Recognition of a diphosphokinase by a helical minibinder

A site built from strands, helix and many loops poses a mixed chemical problem. On 2-amino-4-hydroxy-6-hydroxymethyldihydropteridine diphosphokinase, an enzyme of folate synthesis, carboxylates and arginines lie among aromatic rings and exposed backbone. A binder must cover the nonpolar surface while compensating the polar groups for the water it displaces.

Target sequence: MKLKRKHLAAEAFLSLGSNIEDRLAHLKEALELLEKDQEILLEKISSVYETAPVGYINQHPFLNVVVKITTSLKPFALLEHLQEIERAGGREREIRWGPRTIDLDILLYNNENINLEHLQIPHPRMFERGFVLIPFYEIEPGYQFSDGKSIVQYIEELTNKEGVQKWKSSFGEDE

Starting binder, 81 residues: EYKNYTPEELMKKLAKEWDEKRSALRWAEPGSEEQQEAAQALKEFKELLKEILESGDIELSEEQRKLVEDYLEHAKKMLKN

All structures and outcomes here are computed predictions, and none is a laboratory measurement. Each round alters the running best, initially the starting binder. Changed residues belong to the binder, and the partners they touch belong to the target.

Round 1. R22H and A28Y replace Arg22 in helix 1, which pairs with target Asp103 and hydrogen-bonds to Asn19 and Thr101, and loop residue Ala28, whose backbone bonds to Arg129. Predicted affinity decreases sharply. No reliable binding arrangement emerges, so the contacts cannot show which change is responsible.

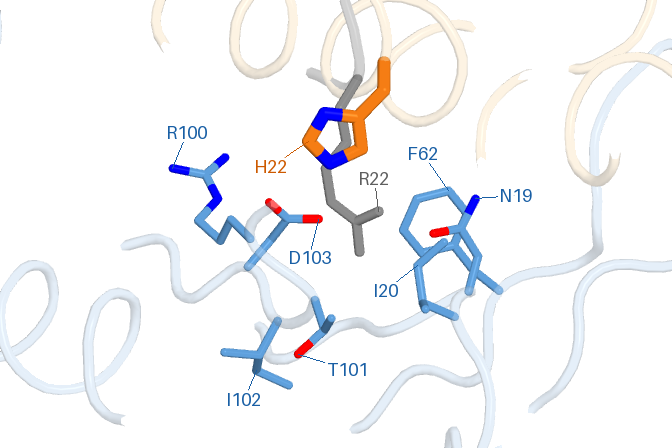
R22H, with the variant laid onto the earlier pose, shows the old side chain in gray, the new in orange, and target residues including Asn19 and Asp103 in blue. Dashes in these pictures mark polar contacts in a single prediction; only those that persist from model to model count as bonds in the text.

Round 2. The changes are W27G, A28D, G31N and K80N. Trp27, just before Ala28, ends helix 1 against Asp105, His123, Arg125, Arg129, Phe131 and Val132, whereas loop residues Gly31 and Lys80 only graze the target. The variant is predicted to bind more weakly. Asp28 reaches Arg129 and Phe131, and Asn31 reaches Tyr56, but these gains probably cannot repay the loss of the indole ring.

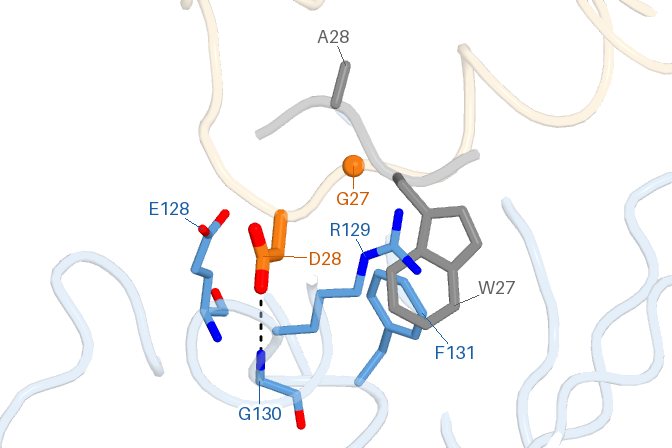
W27G and A28D appear near target Arg129 and Phe131, with the old binder laid onto the new pose.

Round 3. D19Q, R22Y, E29I and Q35D alter the salt bridges from Asp19 to Arg100 and Arg22 to Asp103, the hydrogen bond from loop residue Glu29 to Thr159, and a lightly engaged glutamine in helix 2. Predicted affinity is about unchanged, and the changes are dropped. Tyr22 still bonds to Asn19 and Thr101 and lies against Ile20 and Phe62, which may offset the lost charge pairs.

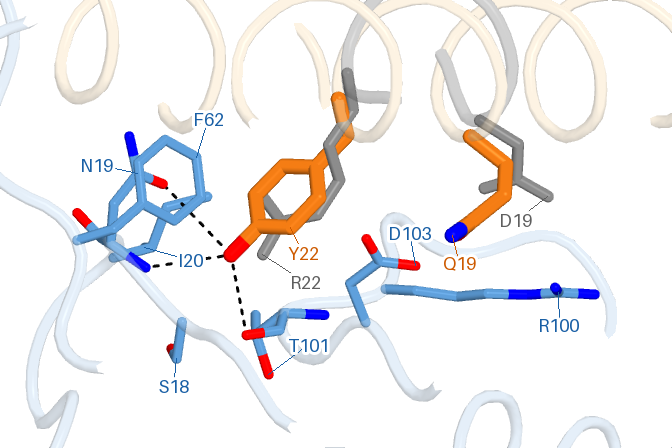
R22Y and D19Q are shown with target Asn19, Phe62, Arg100 and Asp103.

Round 4. D70L and K77Q fall in helix 3, where Asp70 rests on Pro99 and Lys77 skims His60. Together they are predicted to improve binding, and both enter the running best. Leu70 offers Pro99 a nonpolar neighbour, plausibly cheaper to strip of water than a carboxylate. Gln77 meets Ile20 and bonds to the Glu21 backbone. Either could account for the gain.

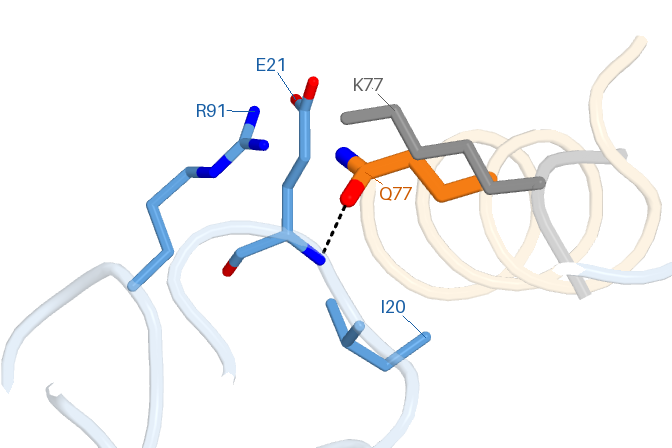
K77Q is shown with target Ile20, Glu21 and Arg91.

Round 5. A28E and G31Y enlarge two loop residues: Ala28, bonded through its backbone to Arg129, and Gly31, close to Val54 and Gly55. Binding is predicted to be much weaker, with no dependable placement of the binder. The loop may need small residues to fit, although the contacts cannot confirm this.

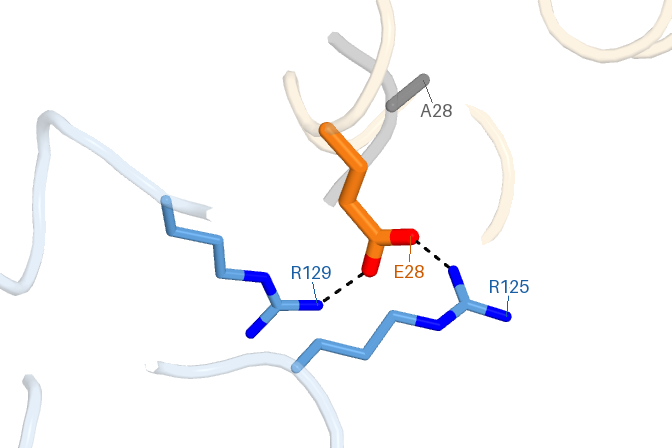
A28E is shown with target Arg125 and Arg129.

Round 6. W18N, R26K, Q35N and Y71H span all three helices. Trp18 touches Ile20, Pro99 and the Arg100 backbone, Arg26 pairs with Asp105, Gln35 brushes Gln59, and Tyr71 bonds to the backbone of Trp97 and Gly98. Predicted affinity increases, and all four are carried forward. Asn18 keeps the bond to Arg100, Lys26 the salt bridge and His71 the bond to Trp97, while Asn35 adds a hydrogen bond to Gln59. Smaller side chains apparently suffice, though no single change can be credited.

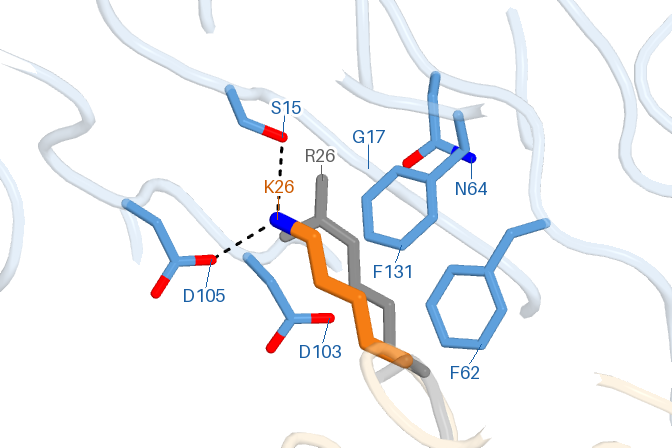
R26K is shown with target Ser15, Phe62, Asp105 and Phe131.

Round 7. W27R, A28W, L70V and H71Y affect the enclosed Trp27, its neighbour Ala28, and two helix 3 residues lying on Pro99. The set is predicted to impair binding severely. No convincing complex results. Since earlier designs accommodate Tyr71, the likelier causes are an arginine facing target Arg125 and Arg129, and bulk at binder position 28.

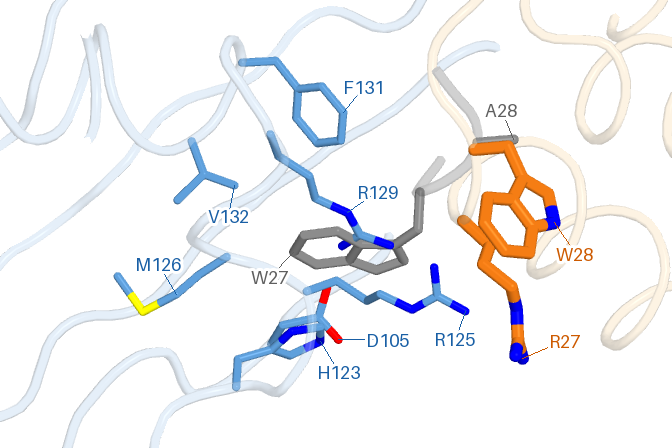
W27R and A28W are shown with target His123, Arg125, Arg129 and Phe131.

Round 8. R22E, E34S, H71F and L79A replace Arg22, paired with Asp103; Glu34 of helix 2, paired with Arg125; His71, bonded to Trp97; and Leu79, loosely beside Asn58. A large decrease in predicted affinity follows. Glu22 pairs with Arg100 but also approaches the negative Asp103, Ser34 disengages, and Phe71 cannot make the hydrogen bond. Repulsion and lost polar contacts probably combine.

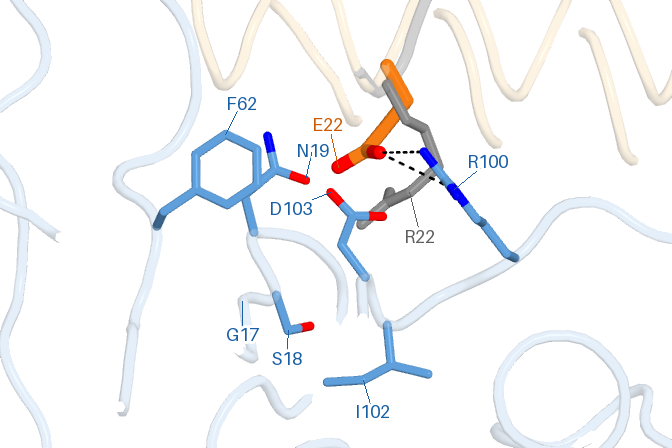
R22E is shown with target Phe62, Arg100 and Asp103.

Round 9. E34Y, L70V, H71W and Q77V change residues that engage Arg125, Pro99, Trp97 and Glu21, respectively. The variant is predicted to bind far more weakly. Its placement is too uncertain to interpret, though giving up several polar interactions at once is a plausible cause.

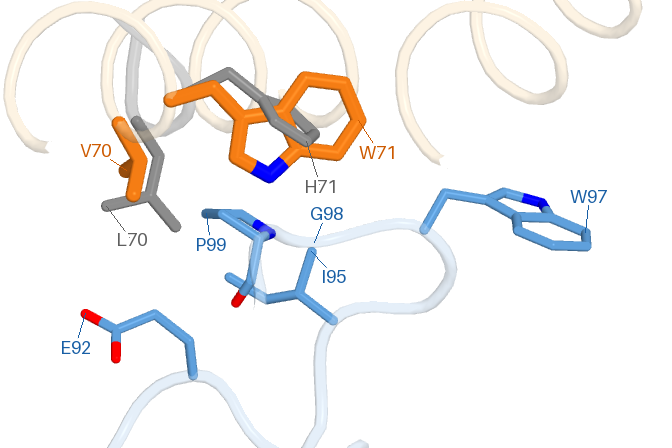
H71W and L70V appear near target Trp97 and Pro99, with the variant laid onto the earlier pose.

Round 10. E29I, N35Q, L67I and K80G involve the bonds from Glu29 to Asn160 and Asn35 to Gln59, the contact of Leu67 in helix 3 with Trp97, and that of Lys80 with Asn58 through His60. Predicted affinity holds roughly level, so the running best stands. Gln35 bonds to the backbone of Val54 and Tyr56, perhaps balancing looser contact at the other three positions.

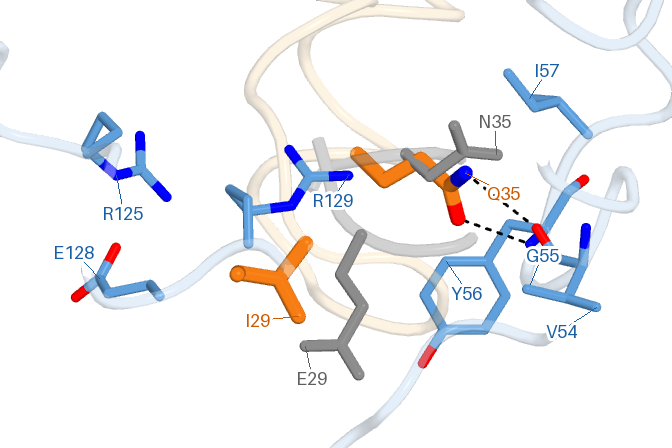
N35Q and E29I are shown with target Val54, Tyr56, Ile57 and Arg129.

Round 11. L70P and K80Q replace Leu70, against Glu92 and Pro99, and Lys80, against Asn58 through His60. Predicted affinity decreases. Pro70 still meets Pro99, while Gln80 makes only glancing contact. Proline lacks a backbone NH and may distort helix 3, consistent with binder Leu67 leaving Trp97 and binder His74 losing its bond to Glu21.

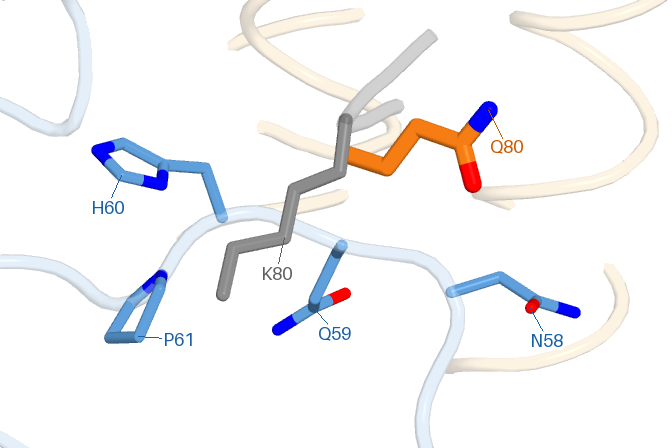
K80Q is shown with target Asn58, Gln59, His60 and Pro61.

Round 12. E34R and H74F alter Glu34, the partner of Arg125, and His74 in helix 3, which touches Ile20 and Pro99 and bonds to Glu21. The pair is predicted to impair binding. Arg34 sets a positive charge beside Arg125, and Phe74 extends to Thr101 but forfeits the hydrogen bond. Either penalty could outweigh the added packing.

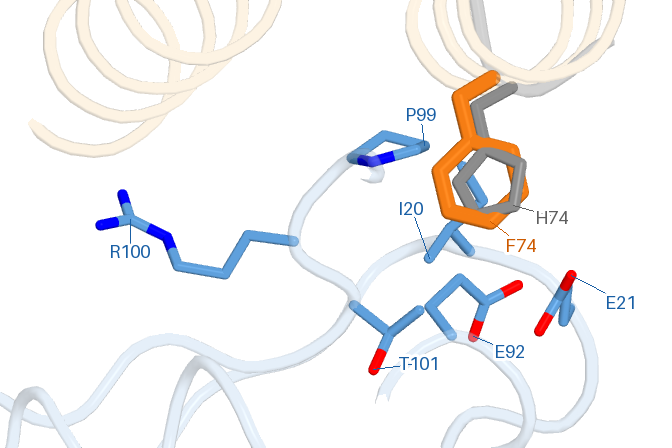
H74F is shown with target Ile20, Glu21, Pro99 and Thr101.

Round 13. K12F and D19W put aromatic rings in helix 1, where Lys12 lies along Trp97 and Asp19 pairs with Arg100. Predicted affinity falls steeply, and the binder finds no well-defined position. Because glutamine at position 19 is tolerated in round 3, added bulk seems a better explanation than the missing salt bridge alone.

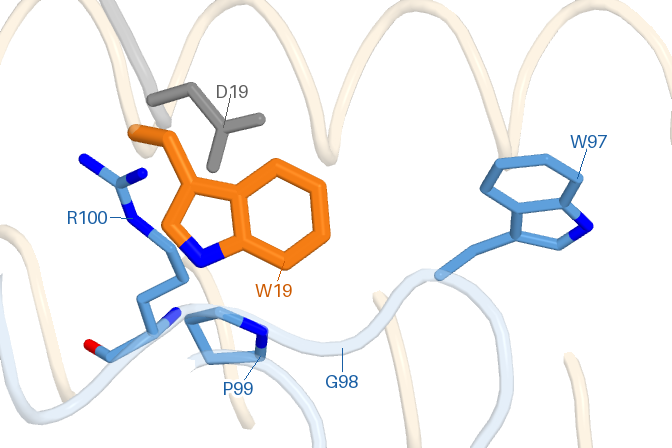
D19W appears near target Trp97, Pro99 and Arg100, with the variant laid onto the earlier pose.

Round 14. H71Q and K80T exchange His71, which contacts Trp97 through Pro99, and Lys80, beside Asn58 through His60. Weaker binding is predicted. Thr80 retains Asn58 and Gln59, but Gln71 holds only Pro99, and binder Asn18 loses Pro99 and Arg100. The binder's grip on this target loop appears to loosen.

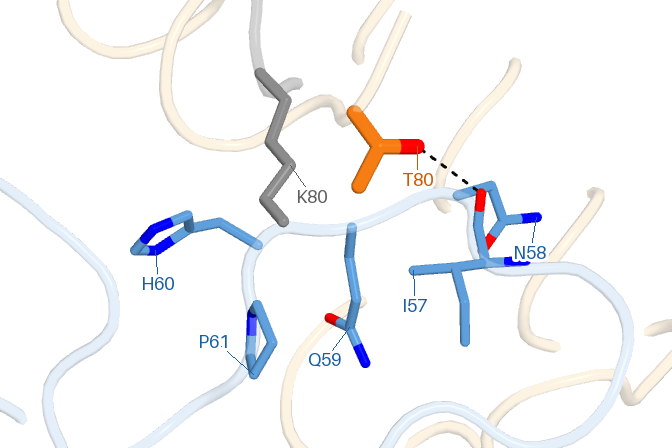
K80T is shown with target Asn58, Gln59 and His60.

Round 15. D19W, K26P, L70I and K80H replace the salt-bridge partners of Arg100 and Asp105, along with Leu70 on Pro99 and Lys80 near Gln59. Predicted affinity decreases greatly, leaving no trustworthy structure. Proline removes a charge and may bend helix 1, but D19W also occurs in round 13 and could share the blame.

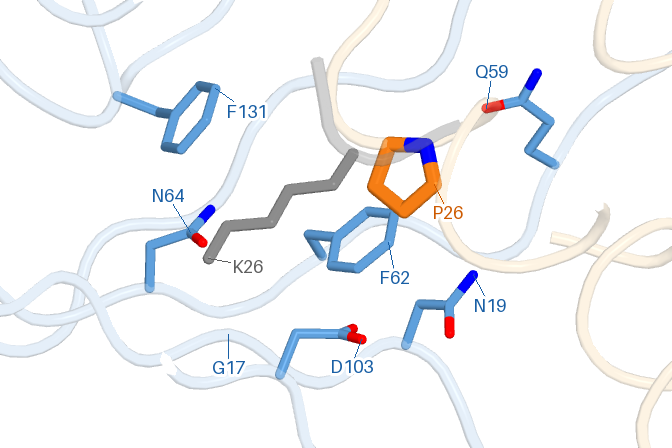
K26P appears near target Phe62, Asp103 and Phe131, with the variant laid onto the earlier pose.

Round 16. The changes are L25M, E37K, L67V and K80G. Leu25 in helix 1 touches Gln59, Glu37 in helix 2 has no lasting partner, Leu67 meets Trp97, and Lys80 meets Asn58 through His60. This variant is predicted to bind more tightly and becomes the running best. Met25 keeps Gln59, Lys37 remains unengaged, and Val67 and Gly80 make only faint contact, so the contacts do not explain the gain.

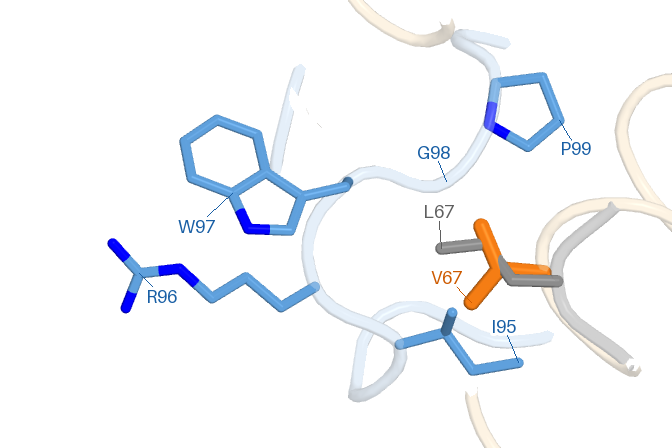
L67V is shown with target Ile95, Arg96 and Trp97.

Round 17. K26R, H71F, Q77K and L79E alter Lys26, paired with Asp105; His71 and Gln77, bonded to the backbone of Trp97 and Glu21, respectively; and the peripheral Leu79. Predicted affinity decreases. Arg26 preserves the salt bridge, but Phe71 loses its hydrogen bond and Lys77 shifts to His60, which suggests that the cost lies in helix 3.

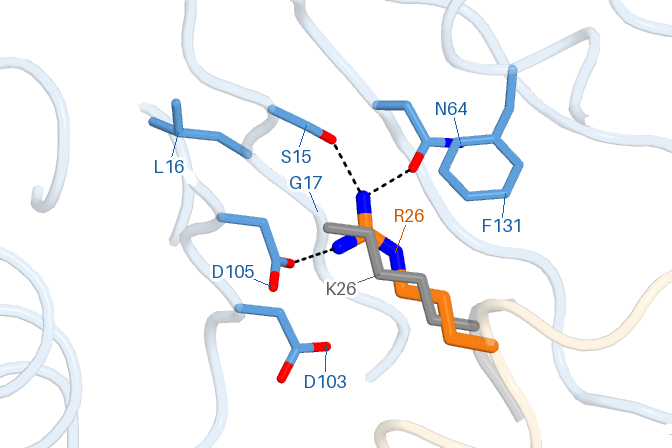
K26R is shown with target Ser15, Asn64, Asp103 and Asp105.

Round 18. K26R, E29M, N35Q and G80K change the partners of Asp105, Asn160 and Gln59, plus the scarcely engaged Gly80. Predicted binding stays much the same, and none is kept. Arg26 retains Asp105 and adds a bond to Asn64, Met29 lies against Glu128 and Arg129, and Gln35 reaches Tyr56. Either lysine or arginine seems acceptable at position 26.

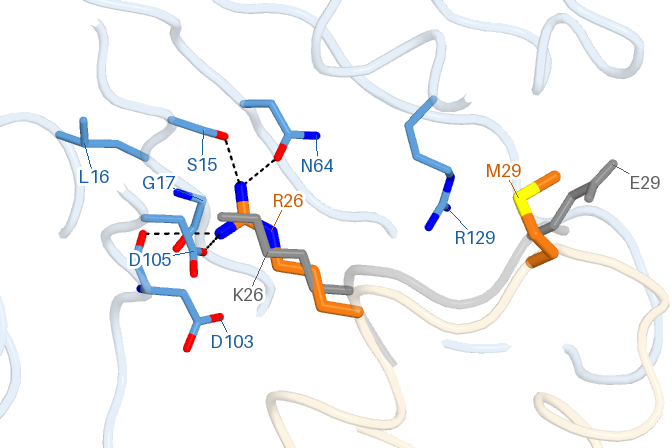
K26R and E29M are shown with target Asn64, Asp103, Asp105 and Arg129.

The best design overall comes from round 16 and is predicted to bind far more tightly than the start. It carries D70L and K77Q from round 4; W18N, R26K, Q35N and Y71H from round 6; and L25M, E37K, L67V and K80G.

Final binder: EYKNYTPEELMKKLAKENDEKRSAMKWAEPGSEENQKAAQALKEFKELLKEILESGDIELSEEQRKVVELHLEHAKQMLGN

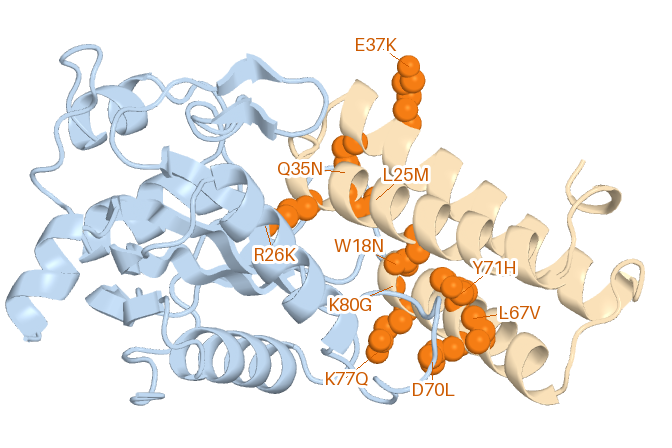
The final complex shows the target in pale blue and the binder in pale orange, with side chains that differ from the start as orange spheres.

Because every round combines changes, preferences at single positions remain inferences. Around the end of helix 1, the predictions favor binder Trp27 among target His123, Arg129 and Phe131, a small residue at 28, and lysine or arginine at 26 facing target Asp105. Position 22 accepts arginine or tyrosine, both bonding to target Asn19, and glutamate at 34 complements target Arg125.

Along the target loop from Trp97 to Arg100, the predictions favor side chains at 18 and 71 that hydrogen-bond to backbone, such as asparagine and histidine, with leucine at 70 covering Pro99. Binder His74 and Gln77 supply polar contacts to target Glu21, while positions 29, 35, 67 and 80 appear more permissive. The predictions disfavor like charges facing target Asp103 or Arg125, bulky rings at binder positions 19 and 28, proline within the helices, and trading a well-placed hydrogen bond for nonpolar surface at 71 or 74.